The surface that this nanobody covered was mainly one face of a helix, where arginines and a glutamine lay beside exposed hydrophobic side chains. It belonged to an HPF/RaiA family ribosome-associated protein from a Gammaproteobacteria bacterium. Binding was never measured, and every structure and effect described here came from computational prediction.

Target sequence: MQIHVKVPSPAMARRIEQLTRFYLTGLISETGDVRISLESVHDRLGSLLCRCRVAAVGIVVEETQGDPVLATTRALDRTVRTLRRGRVPGQFRRTL

Starting nanobody: EVQLVESGGGLVQAGGSLRLSCVASGITVSTSFLAWYRQPPGNERDWVATIYGDRTLYADSVKGRFTVSRDNAKNTLYLQMNSLEPEDTATYYCWDFKNDIWGQGTLVTVSS

Backbone model:
Amino acid sequence: MQIHVKVPSPAMARRIEQLTRFYLTGLISETGDVRISLESVHDRLGSLLCRCRVAAVGIVVEETQGDPVLATTRALDRTVRTLRRGRVPGQFRRTL
Amino acid sequence: EVQLVESGGGLVQAGGSLRLSCVASGITVSTSFLAWYRQPPGNERDWVATIYGDRTLYADSVKGRFTVSRDNAKNTLYLQMNSLEPEDTATYYCWDFKNDIWGQGTLVTVSS
Repeated sequence: MQIHVKVPSPAMARRIEQLTRFYLTGLISETGDVRISLESVHDRLGSLLCRCRVAAVGIVVEETQGDPVLATTRALDRTVRTLRRGRVPGQFRRTL
Repeated sequence: EVQLVESGGGLVQAGGSLRLSCVASGITVSTSFLAWYRQPPGNERDWVATIYGDRTLYADSVKGRFTVSRDNAKNTLYLQMNSLEPEDTATYYCWDFKNDIWGQGTLVTVSS
């Protein structure tokens, strides 16, 4: 699994990379690419929010939250759930 | 006031073993998201291993040779390093995810 992080700072990049490894290890192949980014956005009231975008294996997920770690963990959790739903019902093969 | 202090580094021959310690204060090791990194001479810091909850992850280069563990009574994180290779020569750091805090590092030198 190759992780590509686009975030504002090296300290944030390190934290985002570690979260991505924690959630997606074992679900993405050793040669698979994961692209993850954080950006600042504003809501209708002008409040500053953080949007996390995860792109992996033809899946794209976005989460917007007030906290960058929460946005990331929610985006990754939905990515995990979407990957698991992509399996054909009645087939429970673990491909390694 | 979070503090991490690594120790246990030294000179060891290839094929040898070492155990590194990371003593923590200001955080609780048993419930923290913690990692080991290493910085080879003249290179960037590389991820080695992560522990959080009951899950441990390893970089491919150390998998099967290195083991992370905790001692809750001593509030200490360990890195057991076996079958050491010259390429394992680096300064080893523990890192706390929540606070983005590093220890001072402990030097491991593996000779052929």

Residues were numbered sequentially along each chain, without an antibody numbering scheme. At the outset, the binder's Tyr37, Trp95, Asp100 and Trp102 gathered around the target's Arg14, while its Phe33, Trp47 and Thr50 met Gln18. CDR2 lay over the target's Arg21, Phe22 and Thr25, and Phe97 of CDR3 reached Arg15 and Leu19. Each step mutated the best design so far and was compared with it.

## Step 1: R55K

The predicted effect of R55K, in CDR2, was positive. The arginine had rested on the target's Phe22 and hydrogen-bonded to the backbone of Phe22 and Thr25. Lysine kept the charge and the Phe22 interactions but let go of Thr25, so the contacts did not explain the gain. Lys55 was carried forward.

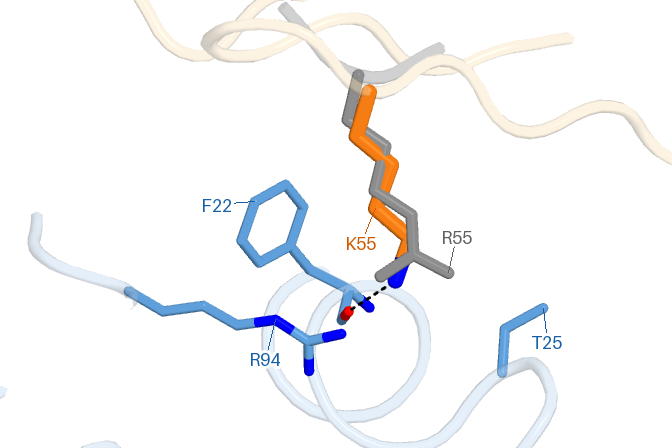
R55K near the target's Phe22 and Thr25, with the old side chain gray, the new one orange and target residues blue. The close-ups each come from a single predicted structure, whose polar contacts are dashed; the text follows the consensus of the predictions, so the two can differ.

## Step 2: D100Y

D100Y, in CDR3, had a strongly negative predicted effect. The aspartate had formed a salt bridge with the target's Arg14, and with tyrosine the binder could no longer be placed reliably. Trading a small, charged partner for a bulky neutral ring probably removed an anchor.

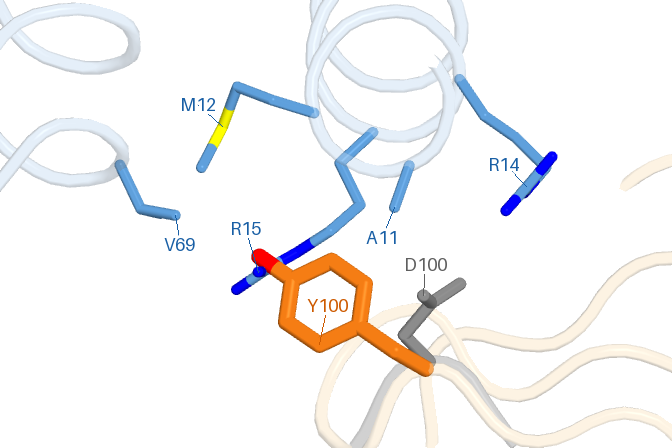
D100Y laid onto the earlier pose, near the target's Arg14 and Arg15.

## Step 3: F33W

For F33W, in CDR1, the predicted effect was sharply negative. Phenylalanine had packed against the target's Gln18 and Phe22, whereas tryptophan gave no dependable complex. The larger ring may not have fitted so close to the helix.

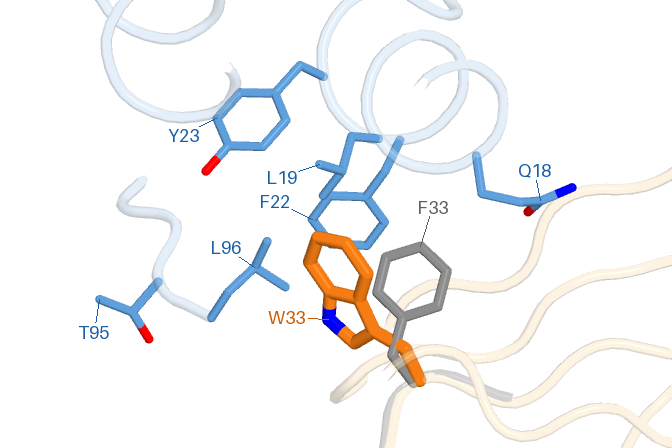
F33W overlaid on the earlier pose, beside the target's Gln18, Leu19 and Phe22.

## Step 4: L57N and D100T

Together, L57N and D100T had a large negative predicted effect, leaving the binding position uncertain. Leu57 of CDR2 had lain against the target's Arg21 and Thr25, a contact that polar asparagine might make less well. Threonine at 100 could not form the salt bridge to Arg14. Either loss could have been responsible.

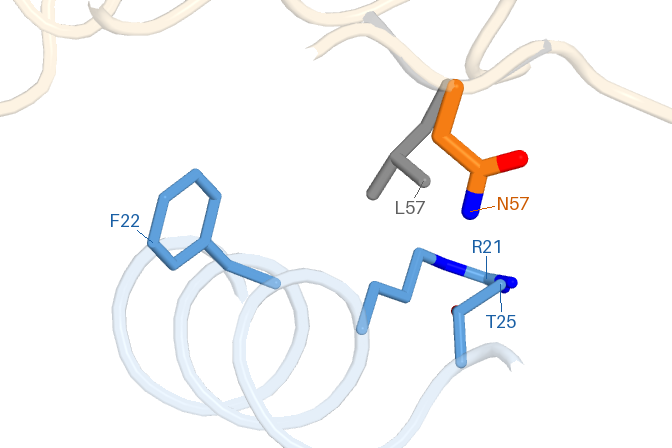
L57N on the earlier pose, with the target's Arg21, Phe22 and Thr25.

## Step 5: F97Y and D100N

The predicted effect was heavily negative for F97Y with D100N, and no trustworthy arrangement emerged. Phe97 had touched the target's Arg15, Leu19 and Val69, and its backbone had hydrogen-bonded to Arg15. Tyrosine brought a hydroxyl to this largely hydrophobic spot, while asparagine kept the shape of Asp100 without its charge. The two effects could not be separated, but every replacement of Asp100 had removed the charge facing Arg14.

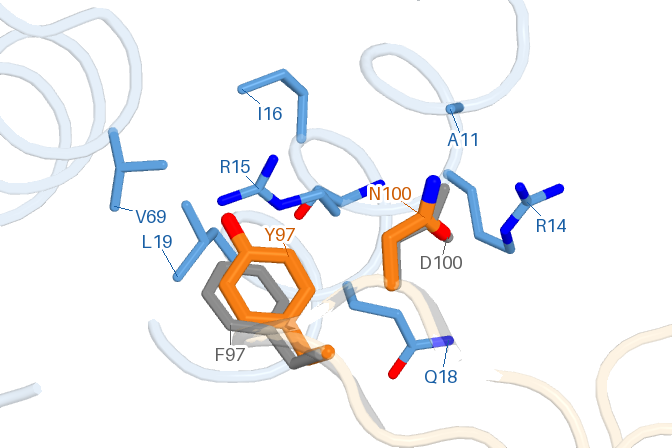
F97Y and D100N superimposed on the earlier pose, near the target's Arg14, Arg15, Leu19 and Val69.

## Step 6: F33K and K55M

F33K and K55M gave a very negative predicted effect, with no settled placement. Lysine replaced the ring beside the target's Gln18 and Phe22 with a flexible, charged chain. Methionine removed the amine that could donate a hydrogen bond to the Phe22 backbone. Both changes plausibly loosened the hold on Phe22.

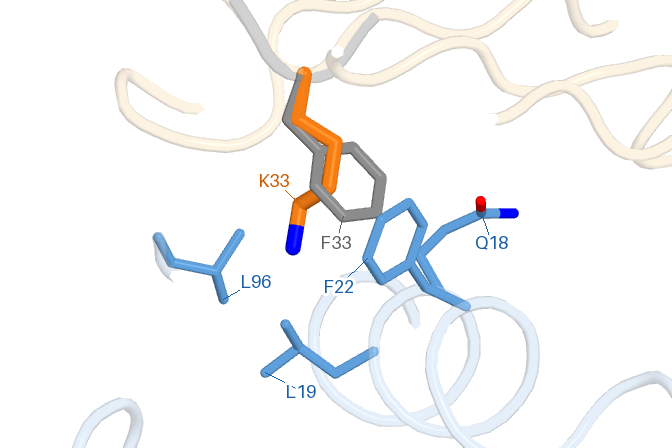
F33K laid onto the earlier pose, among the target's Gln18, Leu19 and Phe22.

## Step 7: T50S and Y52W

The CDR2 pair T50S and Y52W had a positive predicted effect. Serine preserved threonine's hydrogen bond to the target's Gln18 and also met Phe22. Tyrosine at 52 had packed on Phe22, and tryptophan extended that contact to Leu19. A broader ring probably covered the hydrophobic patch more fully, perhaps helped by a smaller neighbor, although neither mutation was tested alone. Both were kept.

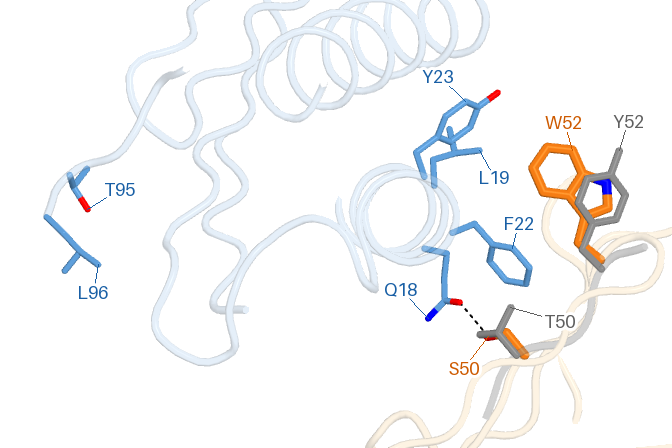
T50S and Y52W with the target's Gln18, Leu19, Phe22 and Tyr23.

## Step 8: F97L and K98D

With F97L and K98D in CDR3, the predicted effect was strongly negative, and the complex became uncertain. Leucine offered a smaller hydrophobic group where phenylalanine had met the target's Arg15, Leu19 and Val69. Lys98 had only grazed Arg15, but aspartate shortened that side chain and reversed its charge. This step alone could not say which change mattered.

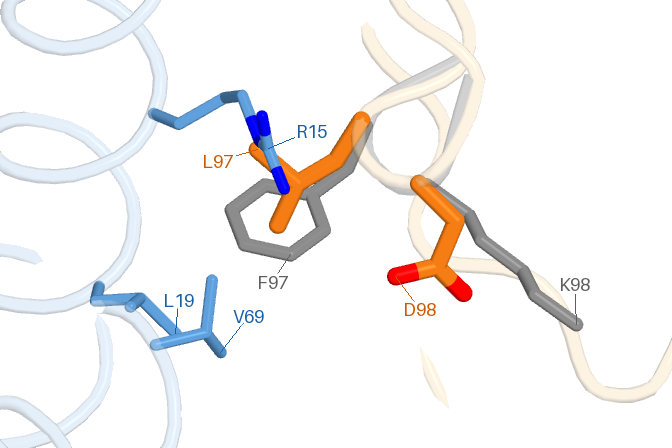
F97L and K98D on the earlier pose, near the target's Arg15, Leu19 and Val69.

## Step 9: F33W and L57I

Combining F33W with L57I produced a large negative predicted effect and no reliable orientation. Leu57 had been packing against the target's Arg21, Phe22 and Thr25, and isoleucine changed its branching. Since tryptophan at 33 had already been disruptive by itself, it was the likelier cause, and little could be learned about isoleucine.

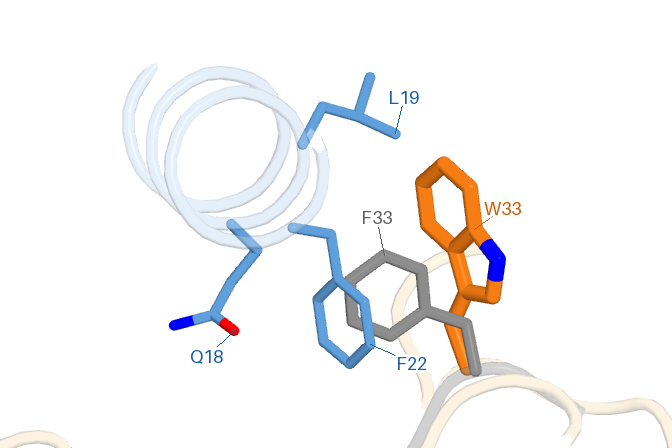
F33W overlaid on the earlier pose, next to the target's Gln18, Leu19 and Phe22.

## Step 10: F33E and L57D

The predicted effect of F33E and L57D was deeply negative, and the binder found no convincing position. Both original side chains had packed on the target's Phe22, and both became acidic. The nearby Arg21 might have seemed a partner for aspartate, but any attraction apparently failed to repay the lost hydrophobic contact.

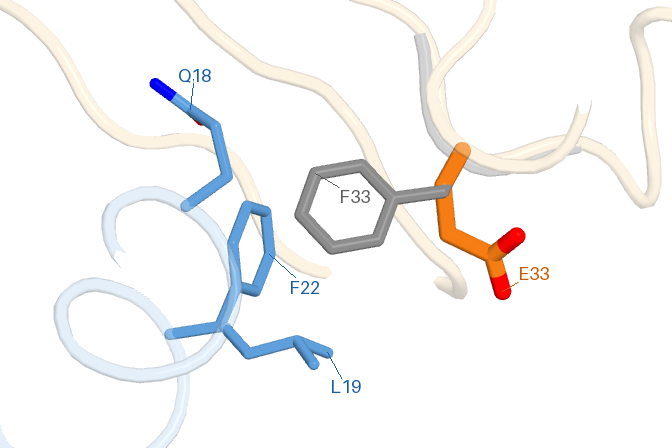
F33E placed on the earlier pose, with the target's Gln18, Leu19 and Phe22.

## Step 11: S50Y

On its own, S50Y had a severely negative predicted effect. Serine had hydrogen-bonded to the target's Gln18 while touching Phe22. Tyrosine also carried a hydroxyl, but at the far end of a ring, and it yielded no credible complex. Since both serine and threonine had been accommodated, space was the likely limit.

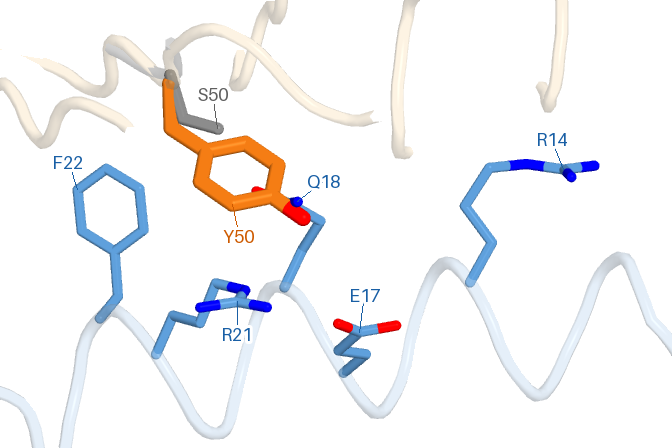
S50Y laid onto the earlier pose, near the target's Gln18, Arg21 and Phe22.

## Step 12: S50T and W52H

S50T with W52H was strongly negative in its predicted effect. Threonine retained the hydrogen bond to the target's Gln18 but lost the contact with Phe22, while histidine reached Phe22 but no longer Leu19. Threonine had been tolerated earlier, so suspicion fell on the smaller, more polar ring at 52, without proof.

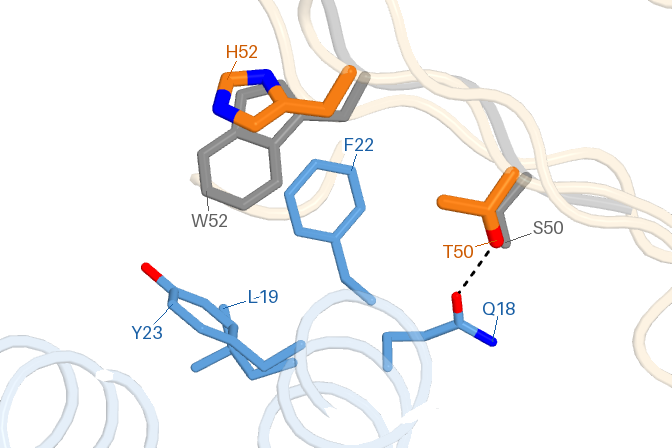
S50T and W52H beside the target's Gln18, Leu19 and Phe22.

## Step 13: F97T

F97T brought a large negative predicted effect, with the binder's placement left in doubt. Threonine was probably too short and polar to replace the packing of phenylalanine against the target's Arg15, Leu19 and Val69.

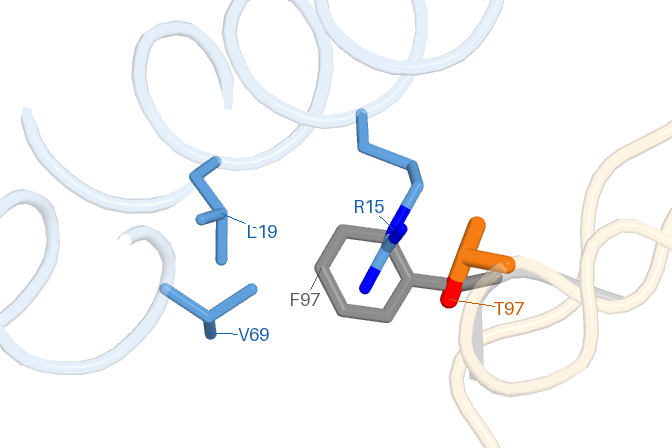
F97T superimposed on the earlier pose, with the target's Arg15, Leu19 and Val69.

## Step 14: F97L and K98R

For F97L with K98R, the predicted effect was positive. Leucine maintained the packing against the target's Arg15, Leu19 and Val69, though position 97 lost its backbone hydrogen bond to Arg15. Where lysine had hardly made contact, Arg98 now supplied such a bond, leaned on Val69 and formed a salt bridge with Asp67 in a target loop. Elsewhere, the binder's Trp47 gained a hydrogen bond to Gln18, and its Trp52 reached Tyr23.

This variant differed from that of step 8 only at 98, so arginine was far preferable to aspartate, which Asp67 may have repelled. Whether leucine itself improved on phenylalanine remained open. Both mutations were carried forward.

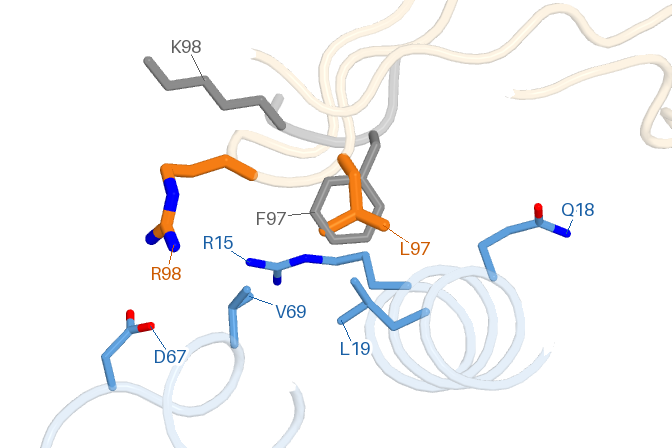
F97L and K98R with the target's Arg15, Leu19, Asp67 and Val69.

## Step 15: R98I

The predicted effect of R98I was negative. Isoleucine kept the backbone hydrogen bond to the target's Arg15 but lost the salt bridge with Asp67, and neither it nor the binder's Leu97 touched Val69. This suggested that arginine's reach and charge helped hold CDR3 against the target.

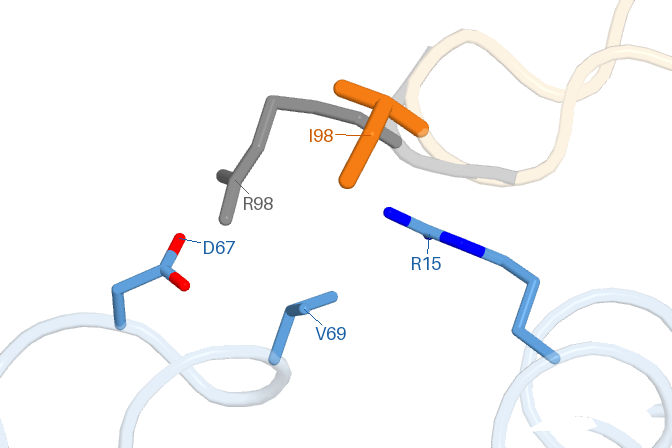
R98I near the target's Arg15, Asp67 and Val69.

## Step 16: F33Y and I51L

F33Y and I51L together had a markedly negative predicted effect. Tyrosine preserved phenylalanine's packing on the target's Gln18, Leu19 and Phe22 and added hydrogen bonds to Gln18, including its backbone. In CDR2, Ile51 had only brushed Phe22, and leucine made no consistent contact. These contacts did not account for so large a setback, and neither mutation could be singled out.

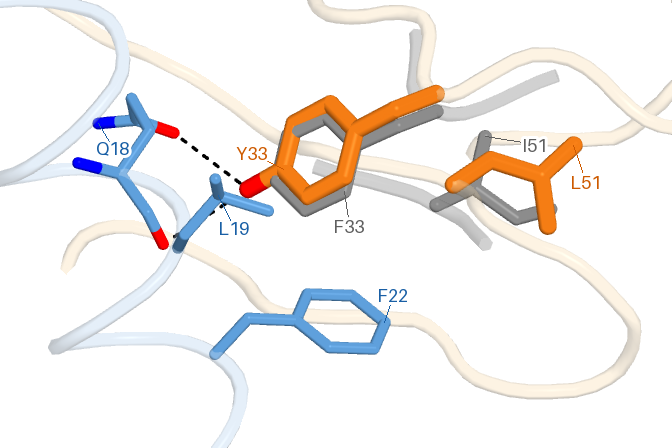
F33Y and I51L beside the target's Gln18, Leu19 and Phe22.

## The design and its target

The best design overall came from step 14 and carried T50S, Y52W, R55K, F97L and K98R. Its predicted effect relative to the start was strongly positive, and its interface was modelled with confidence.

Final nanobody: EVQLVESGGGLVQAGGSLRLSCVASGITVSTSFLAWYRQPPGNERDWVASIWGDKTLYADSVKGRFTVSRDNAKNTLYLQMNSLEPEDTATYYCWDLRNDIWGQGTLVTVSS

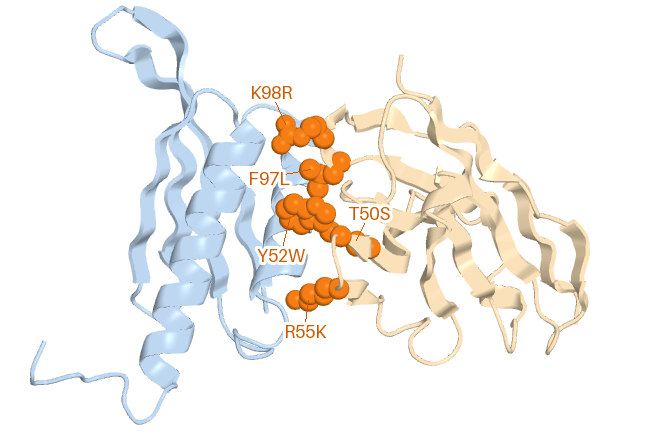
The whole final complex, with the target pale blue, the binder pale orange and side chains that differ from the start as orange spheres.

The predictions favored hydrophobic cover for the target's Leu19 and Phe22, with the binder carrying phenylalanine at 33, tryptophan at 52 and leucine at 57, plus leucine or phenylalanine at 97 toward Val69. They favored a small hydroxyl side chain at 50 for Gln18, and lysine at 55 for the Phe22 backbone. In CDR3, they favored opposite charges, with Asp100 facing the target's Arg14 and Arg98 facing its Asp67. The binder's Tyr37, Trp47, Trp95 and Trp102 also lined the interface but were never varied.

The predictions argued against extra bulk at 33 or 50, a short polar residue at 97, an acid at 98 and loss of the charge at 100. On the less certain evidence of paired mutations, they also disfavored charges at 33, polar residues at 57 and histidine at 52.